# Mutations in a nanobody modelled against a DUF1488 protein

The target was the DUF1488 domain-containing protein from Caulifigura coniformis.

Target sequence: MRIGMLPLEKQVVFHRDERWIEKDQAMGVTVEVAGRRVTCLVSEDVLKTHFGSLRIGRFQAFRENRQQIEEVIARKIQPGETALQLGLTDFEDSADFIPWER

Starting nanobody, numbered sequentially along the chain: QVQLQESGGGLVQSGGSLRLSCAASRNILDFVVMGWYRQAPGNQRELVASIFSDGSTLYVDSVKGRFTISRDIAENTVYLQMNSLNPEDTAVYYCKGQLFERGPLKRYWGKGTQVTVSS

All structures and binding outcomes described here were computed predictions, and none was measured in an experiment.

## The three binding loops

The first variant combined F52W in the nanobody's CDR2 with F100W in CDR3 and was predicted to weaken binding. Both mutations enlarged an aromatic ring. Neither this variant nor the starting design had a reliable placement on the target, so contacts could not explain the difference. The starting design remained the reference, the best design so far.

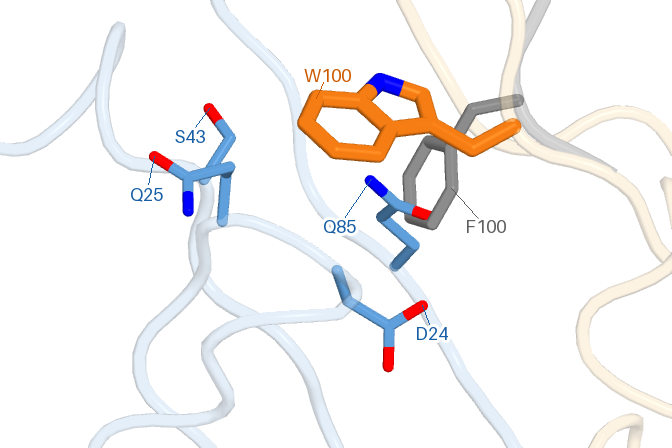
F100W near target Asp24, Gln25, Ser43 and Gln85, with the old binder laid onto the new pose, the old side chain in gray, the new one in orange and target residues in blue. In every panel, a dashed line is a polar contact in that particular model; the discussion ignores those that don't recur across predictions.

V32D in CDR1, paired with L58R in CDR2, came out behind in the prediction. Two hydrophobic side chains became charged, which generally makes them costlier to bury, but the binding geometry was too uncertain to test that explanation.

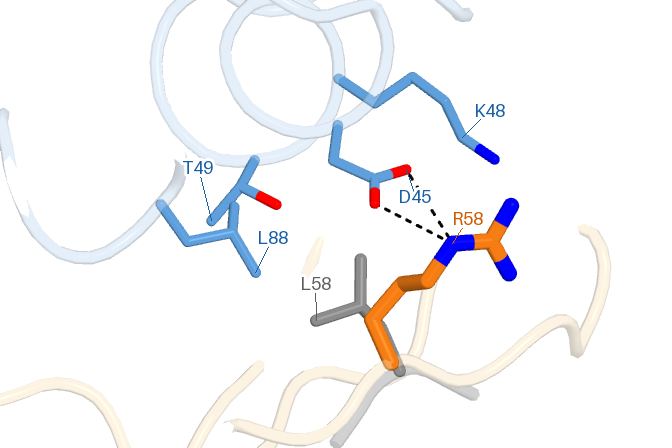
L58R with target Asp45, Lys48, Thr49 and Leu88.

The CDR3 mutations K96S and R107H were predicted to be tolerated, leaving binding about the same. Replacing two long, positively charged side chains did not settle the nanobody on a site, and the reference was retained.

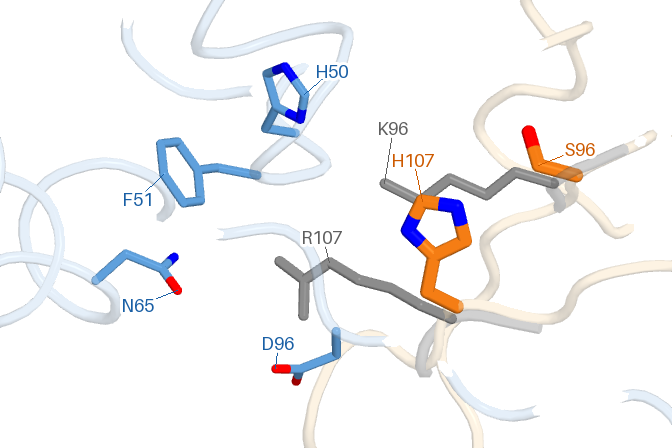
R107H and K96S with target His50, Phe51, Asn65 and Asp96.

A variant carrying F52Y, Q98L and R107Q was predicted to diminish binding. It added a hydroxyl to the CDR2 ring and, in CDR3, traded an amide for a hydrocarbon and removed a charge. No dependable contacts emerged.

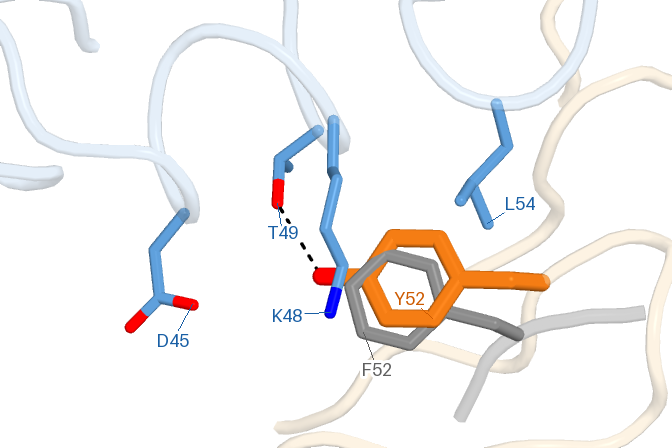
F52Y with target Asp45, Lys48, Thr49 and Leu54.

On its own, K96I was predicted to be damaging. It placed a branched, hydrophobic residue at the base of CDR3. The loss belonged to this one mutation, although the unresolved placement left its cause unknown.

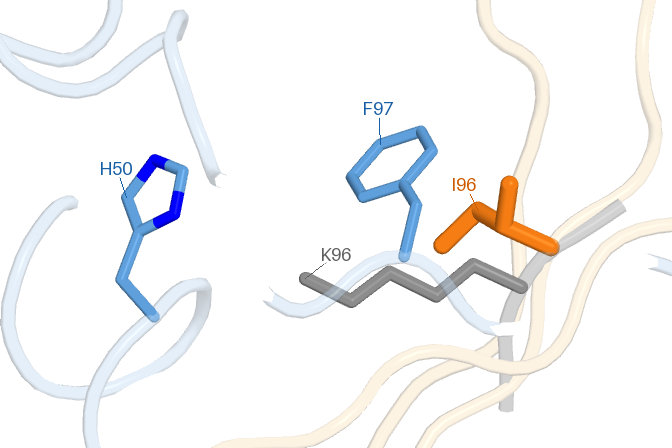
K96I with target His50 and Phe97.

V32I, F100I and R107K together came out behind the reference in the prediction. They lengthened a CDR1 side chain, removed a CDR3 ring and exchanged one positive residue for another. The complex remained poorly defined.

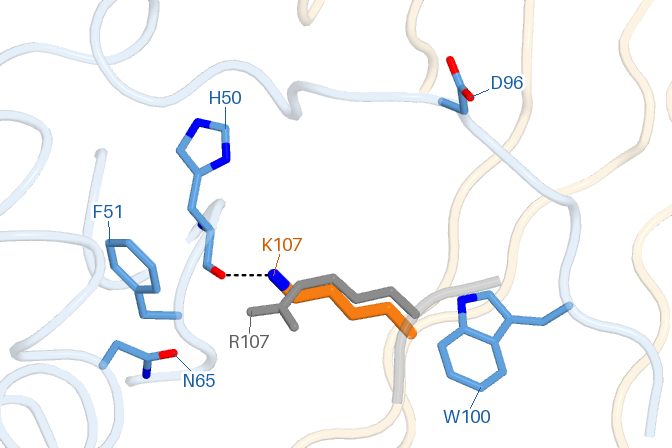
R107K with target His50, Phe51, Asn65, Asp96 and Trp100.

Pairing L58V with R107Y was predicted to weaken binding. The CDR2 side chain became shorter and the CDR3 charge gave way to an aromatic ring, with no trustworthy interface to show which mattered.

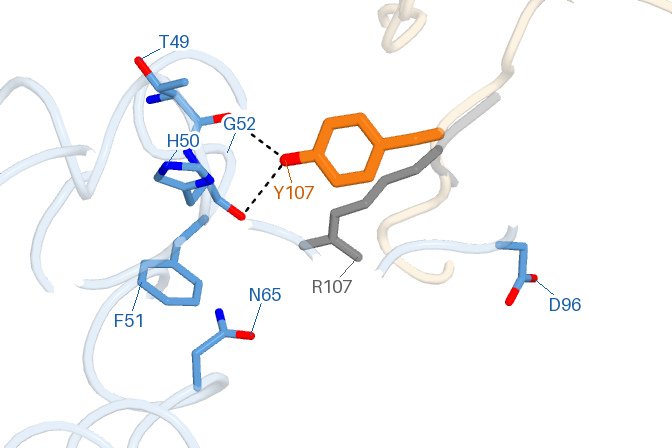
R107Y with target Thr49, His50, Phe51, Gly52, Asn65 and Asp96.

## CDR2 and its neighbouring loops

V33P in CDR1 and F52E in CDR2 were jointly predicted to be damaging. Proline restricts the backbone, and glutamate puts a charge in place of a nonpolar ring. Either could have contributed, but the model offered no firm structural evidence.

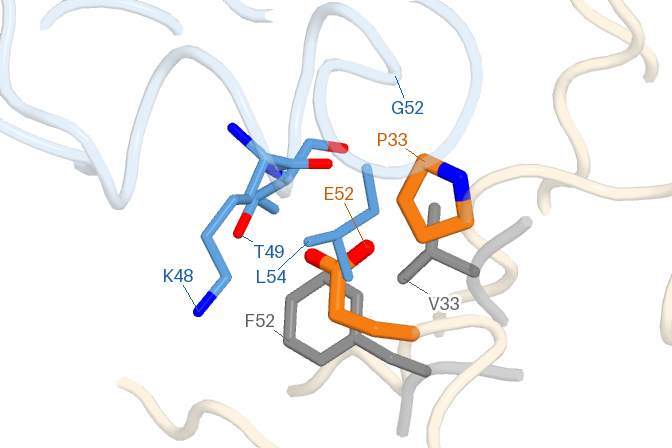
F52E and V33P with target Lys48, Thr49, Gly52 and Leu54.

The combination of L58N, F100W and L105F was predicted to diminish binding. A more polar CDR2 and bulkier aromatic groups in CDR3 still left the nanobody's position on the target uncertain.

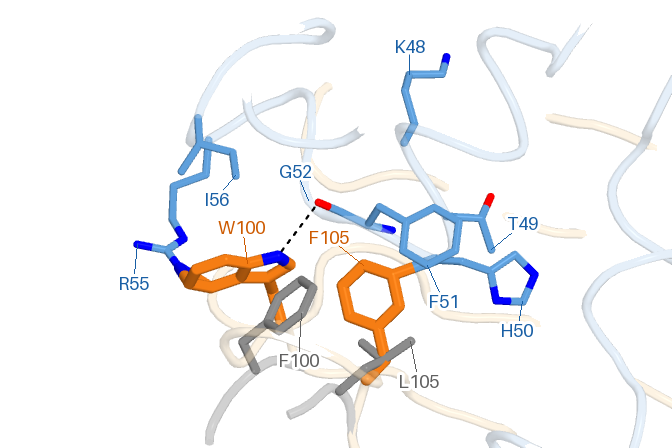
F100W and L105F with target Lys48, Thr49, His50, Phe51, Gly52, Arg55 and Ile56, the old binder laid onto the new pose.

Introducing three asparagines through V32N, S50N and F52N put the variant behind in the prediction. Amides can form hydrogen bonds, but they offer less nonpolar surface than valine or phenylalanine, and no reliable partners for them appeared.

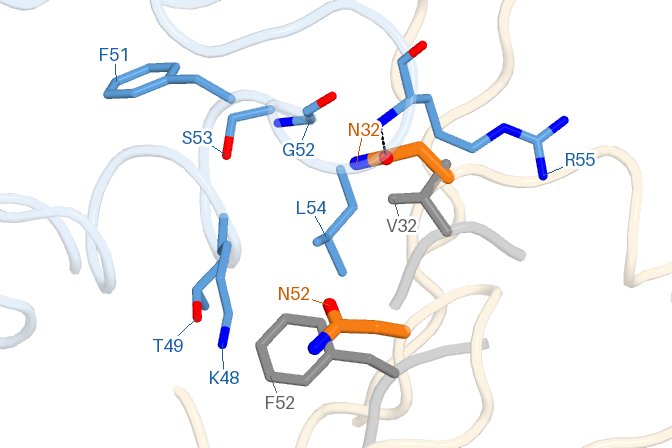
V32N and F52N with target Lys48, Thr49, Phe51, Gly52, Ser53, Leu54 and Arg55.

S50K, F52S and F100Y were predicted to weaken binding as a set. CDR2 gained a charge and lost a ring, while CDR3 gained a hydroxyl. The placement was again too doubtful to interpret.

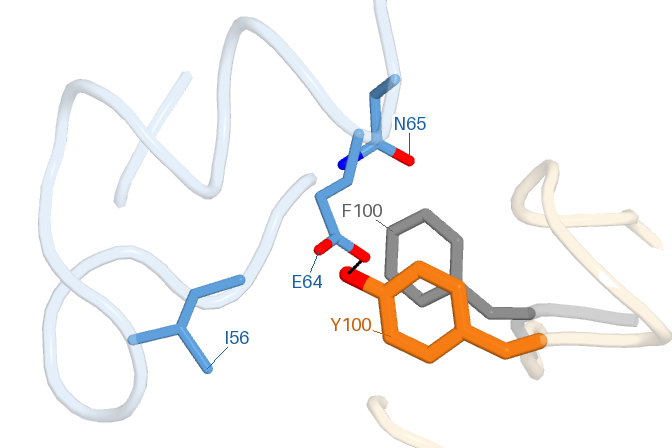
F100Y with target Ile56, Glu64 and Asn65, the old binder laid onto the new pose.

S50P and S53I in CDR2, together with R107K in CDR3, were predicted to strengthen binding. The nanobody now adopted a well-defined position. Its Pro50 packed against target Thr49, its Ile53 grazed target Leu54, and its Lys107 formed a salt bridge with target Asp93. Replacing two serines with nonpolar residues may have suited the threonine methyl group and the leucine side chain, and proline may also have stiffened CDR2. The individual contributions were not separated. This variant became the reference, and all three mutations were carried forward.

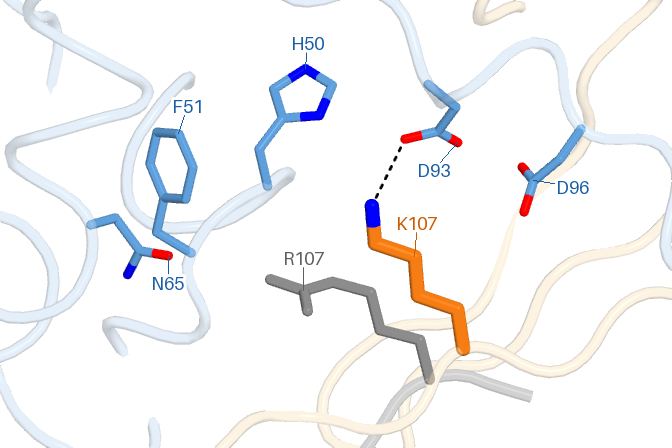
R107K with target His50, Phe51, Asn65, Asp93 and Asp96.

## CDR3 and position 50

Q98K came out behind the new reference in the prediction. The nanobody's Gln98 had formed a hydrogen bond to the backbone of target Thr49, whereas the lysine variant could no longer be placed with confidence. One possible reason was that a long, charged side chain fitted poorly so close to the target backbone.

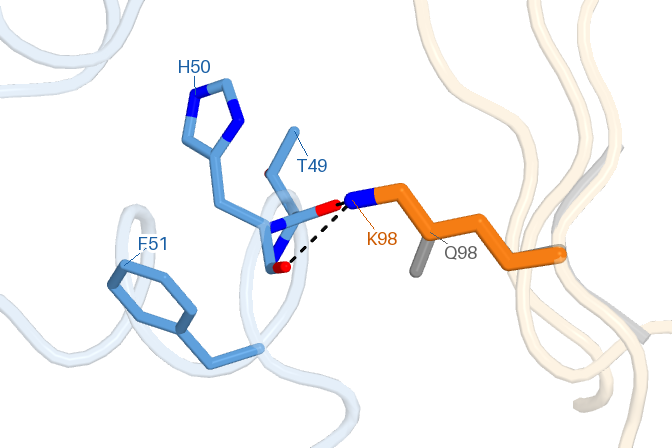
Q98K with target Thr49, His50 and Phe51.

K106E and K107R, the latter restoring the original arginine, were predicted to boost binding. Nanobody residue 106 made no consistent target contact as either lysine or glutamate. At position 107, the salt bridge to target Asp93 gave way to a hydrogen bond between arginine and the backbone of target His50. The nanobody's Phe100 also gained packing against target Gly52.

Arginine's broad guanidinium group is well suited to donating hydrogen bonds to a backbone, and this may have helped seat CDR3. An indirect effect of the charge reversal at position 106 was also possible. Both mutations entered the reference, showing that the modelled interface did not depend on the lysine salt bridge.

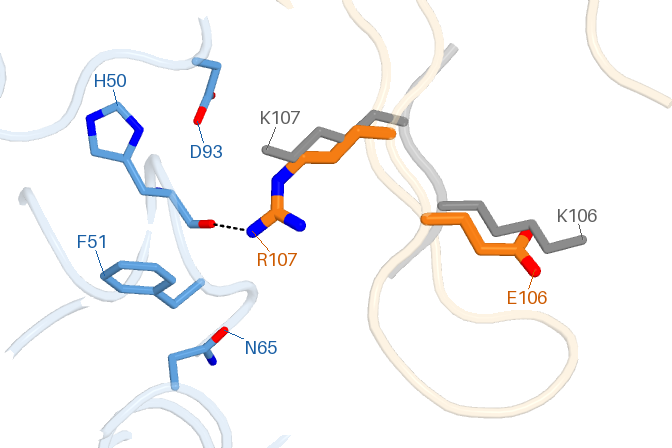
K107R and K106E with target His50, Phe51, Asn65 and Asp93.

P50D with R107L was predicted to weaken binding sharply. The nanobody's Pro50 had rested on target Thr49 and its Arg107 had bonded to the backbone of target His50, but the variant had no reliable placement. Aspartate brought a charge to a packing position, and a leucine side chain cannot donate a hydrogen bond. Either mutation, or both, could have caused the loss.

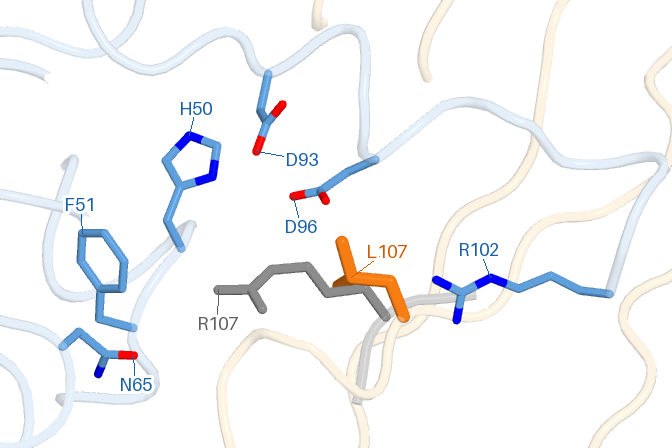
R107L with target His50, Phe51, Asn65, Asp93, Asp96 and Arg102.

## The loops around target residues 48 to 55

V32E combined with L105I was predicted to diminish binding. The nanobody's Val32 had packed against target Gly52, Leu54 and Arg55. Glutamate kept the glycine and arginine contacts but lost the leucine, and it formed no salt bridge with Arg55 despite the opposite charge. In CDR3, Leu105 had packed on target Phe51, whereas isoleucine only brushed target Phe51 and Gly52.

Two other nanobody contacts disappeared: the hydrogen bond from Gln98 to the target Thr49 backbone, and the packing of Trp109 against target Asp93. The pattern suggested a looser fit, although the blame could not be divided between the two mutations.

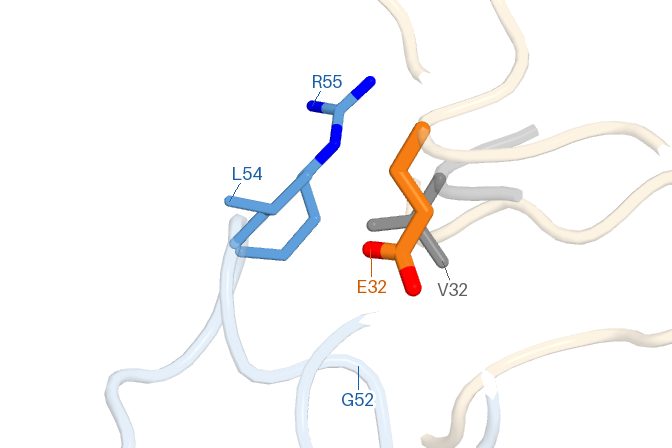
V32E with target Gly52, Leu54 and Arg55.

The variant with D30Y, F52Y and Y108G fell far behind in the prediction. In the reference, nanobody Asp30 had only skimmed target Arg55, while Phe52 lay against target Lys48, Thr49 and Leu54, and Tyr108 against target Trp100. No well-defined complex remained after the mutations. Glycine removed an entire contacting ring, and the hydroxyl added at position 52 may have been hard to accommodate, but the three effects were not isolated.

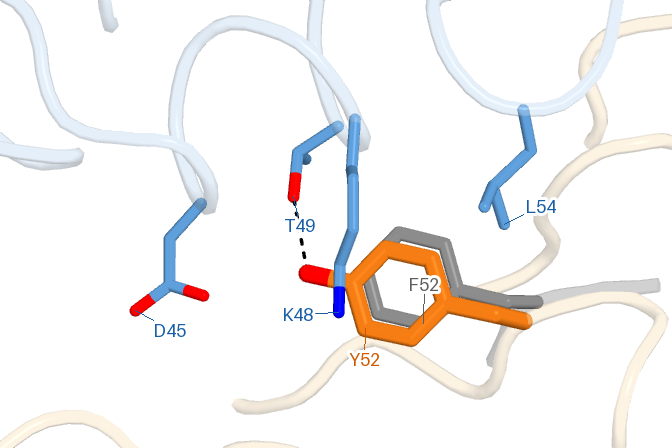
F52Y with target Asp45, Lys48, Thr49 and Leu54.

V33Y and L58N were predicted to be severely damaging together. The nanobody's Val33 had made light contact with target Lys48 and Thr49, and its Leu58 had packed against target Asp45 and Leu88. The variant's position on the target became uncertain. Tyrosine may have been too large for the space at position 33, and asparagine was probably a poorer partner for the target's leucine.

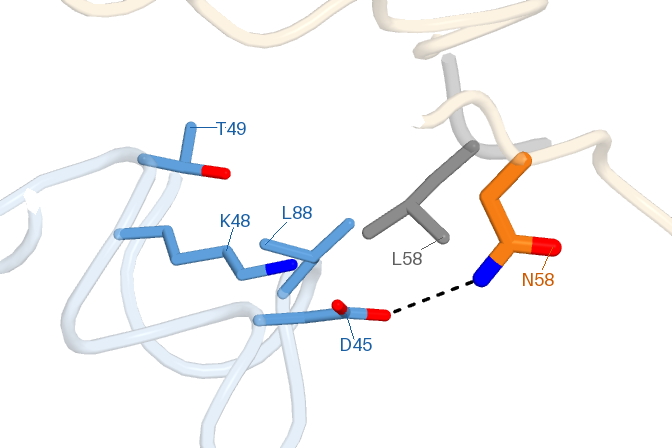
L58N with target Asp45, Lys48, Thr49 and Leu88.

Q98S was predicted to be advantageous, and it was adopted into the reference. The nanobody's Gln98 had hydrogen-bonded to the backbone of target Thr49, whereas the shorter serine made no lasting target contact. The contacts therefore did not explain the gain, but they showed that this hydrogen bond was dispensable in the model. Taken with the earlier lysine result, the outcome suggested that a small, uncharged residue left more room for the surrounding interface to settle.

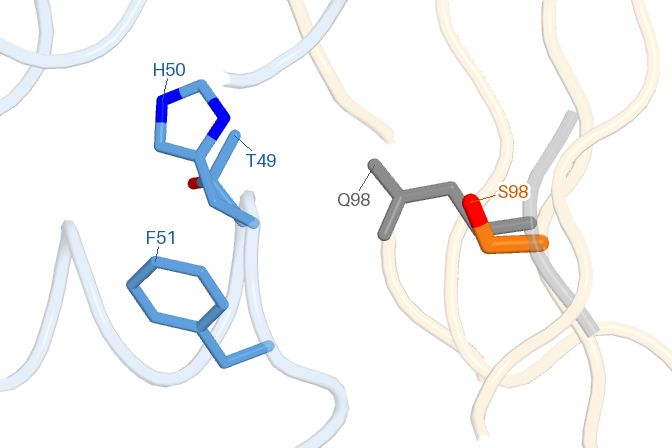
Q98S with target Thr49, His50 and Phe51.

## What the target wants from a binder

The best design overall carried S50P, S53I, Q98S and K106E, with position 107 back at its starting arginine. It came out far ahead of the starting nanobody in the prediction and had a confidently modelled interface.

Final sequence: QVQLQESGGGLVQSGGSLRLSCAASRNILDFVVMGWYRQAPGNQRELVAPIFIDGSTLYVDSVKGRFTISRDIAENTVYLQMNSLNPEDTAVYYCKGSLFERGPLERYWGKGTQVTVSS

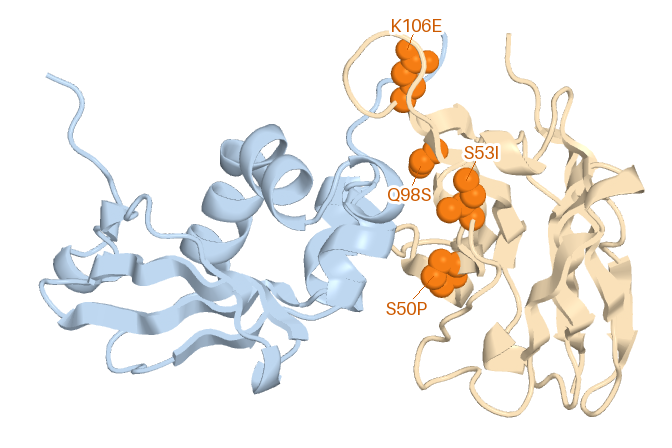
The whole final complex, with the target in pale blue, the binder in pale orange and the side chains that differ from the start as orange spheres.

The predictions favored a largely nonpolar surface laid along target residues 48 to 56. In the nanobody's CDR2, Pro50 met target Thr49, and the ring of Phe52 covered target Lys48, Thr49 and Leu54. Nanobody Leu47, in the framework, packed on target Thr49 and Leu88, while nanobody Leu58 reached target Asp45 and Leu88. In CDR1, the compact Val32 fitted against target Gly52, Leu54 and Arg55. CDR3 set Phe100 against target Gly52, Arg55 and Ile56, and Leu105 against target Phe51. Even the charged target residues in this patch were met by packing from hydrophobic side chains.

The main polar contact was the hydrogen bond from nanobody Arg107 to the backbone of target His50, and the predictions favored a long donor side chain there. At nanobody position 98, they preferred serine to glutamine and glutamine to lysine, the clearest preference because single mutations established it.

The remaining guidance was less certain because it rested on combined mutations. The predictions favored keeping a small residue at nanobody position 33, leucine at 105 and an aromatic ring at 108. They argued against charged or more polar replacements at the packing positions 32, 50, 52 and 58, and against a purely hydrophobic side chain at 107.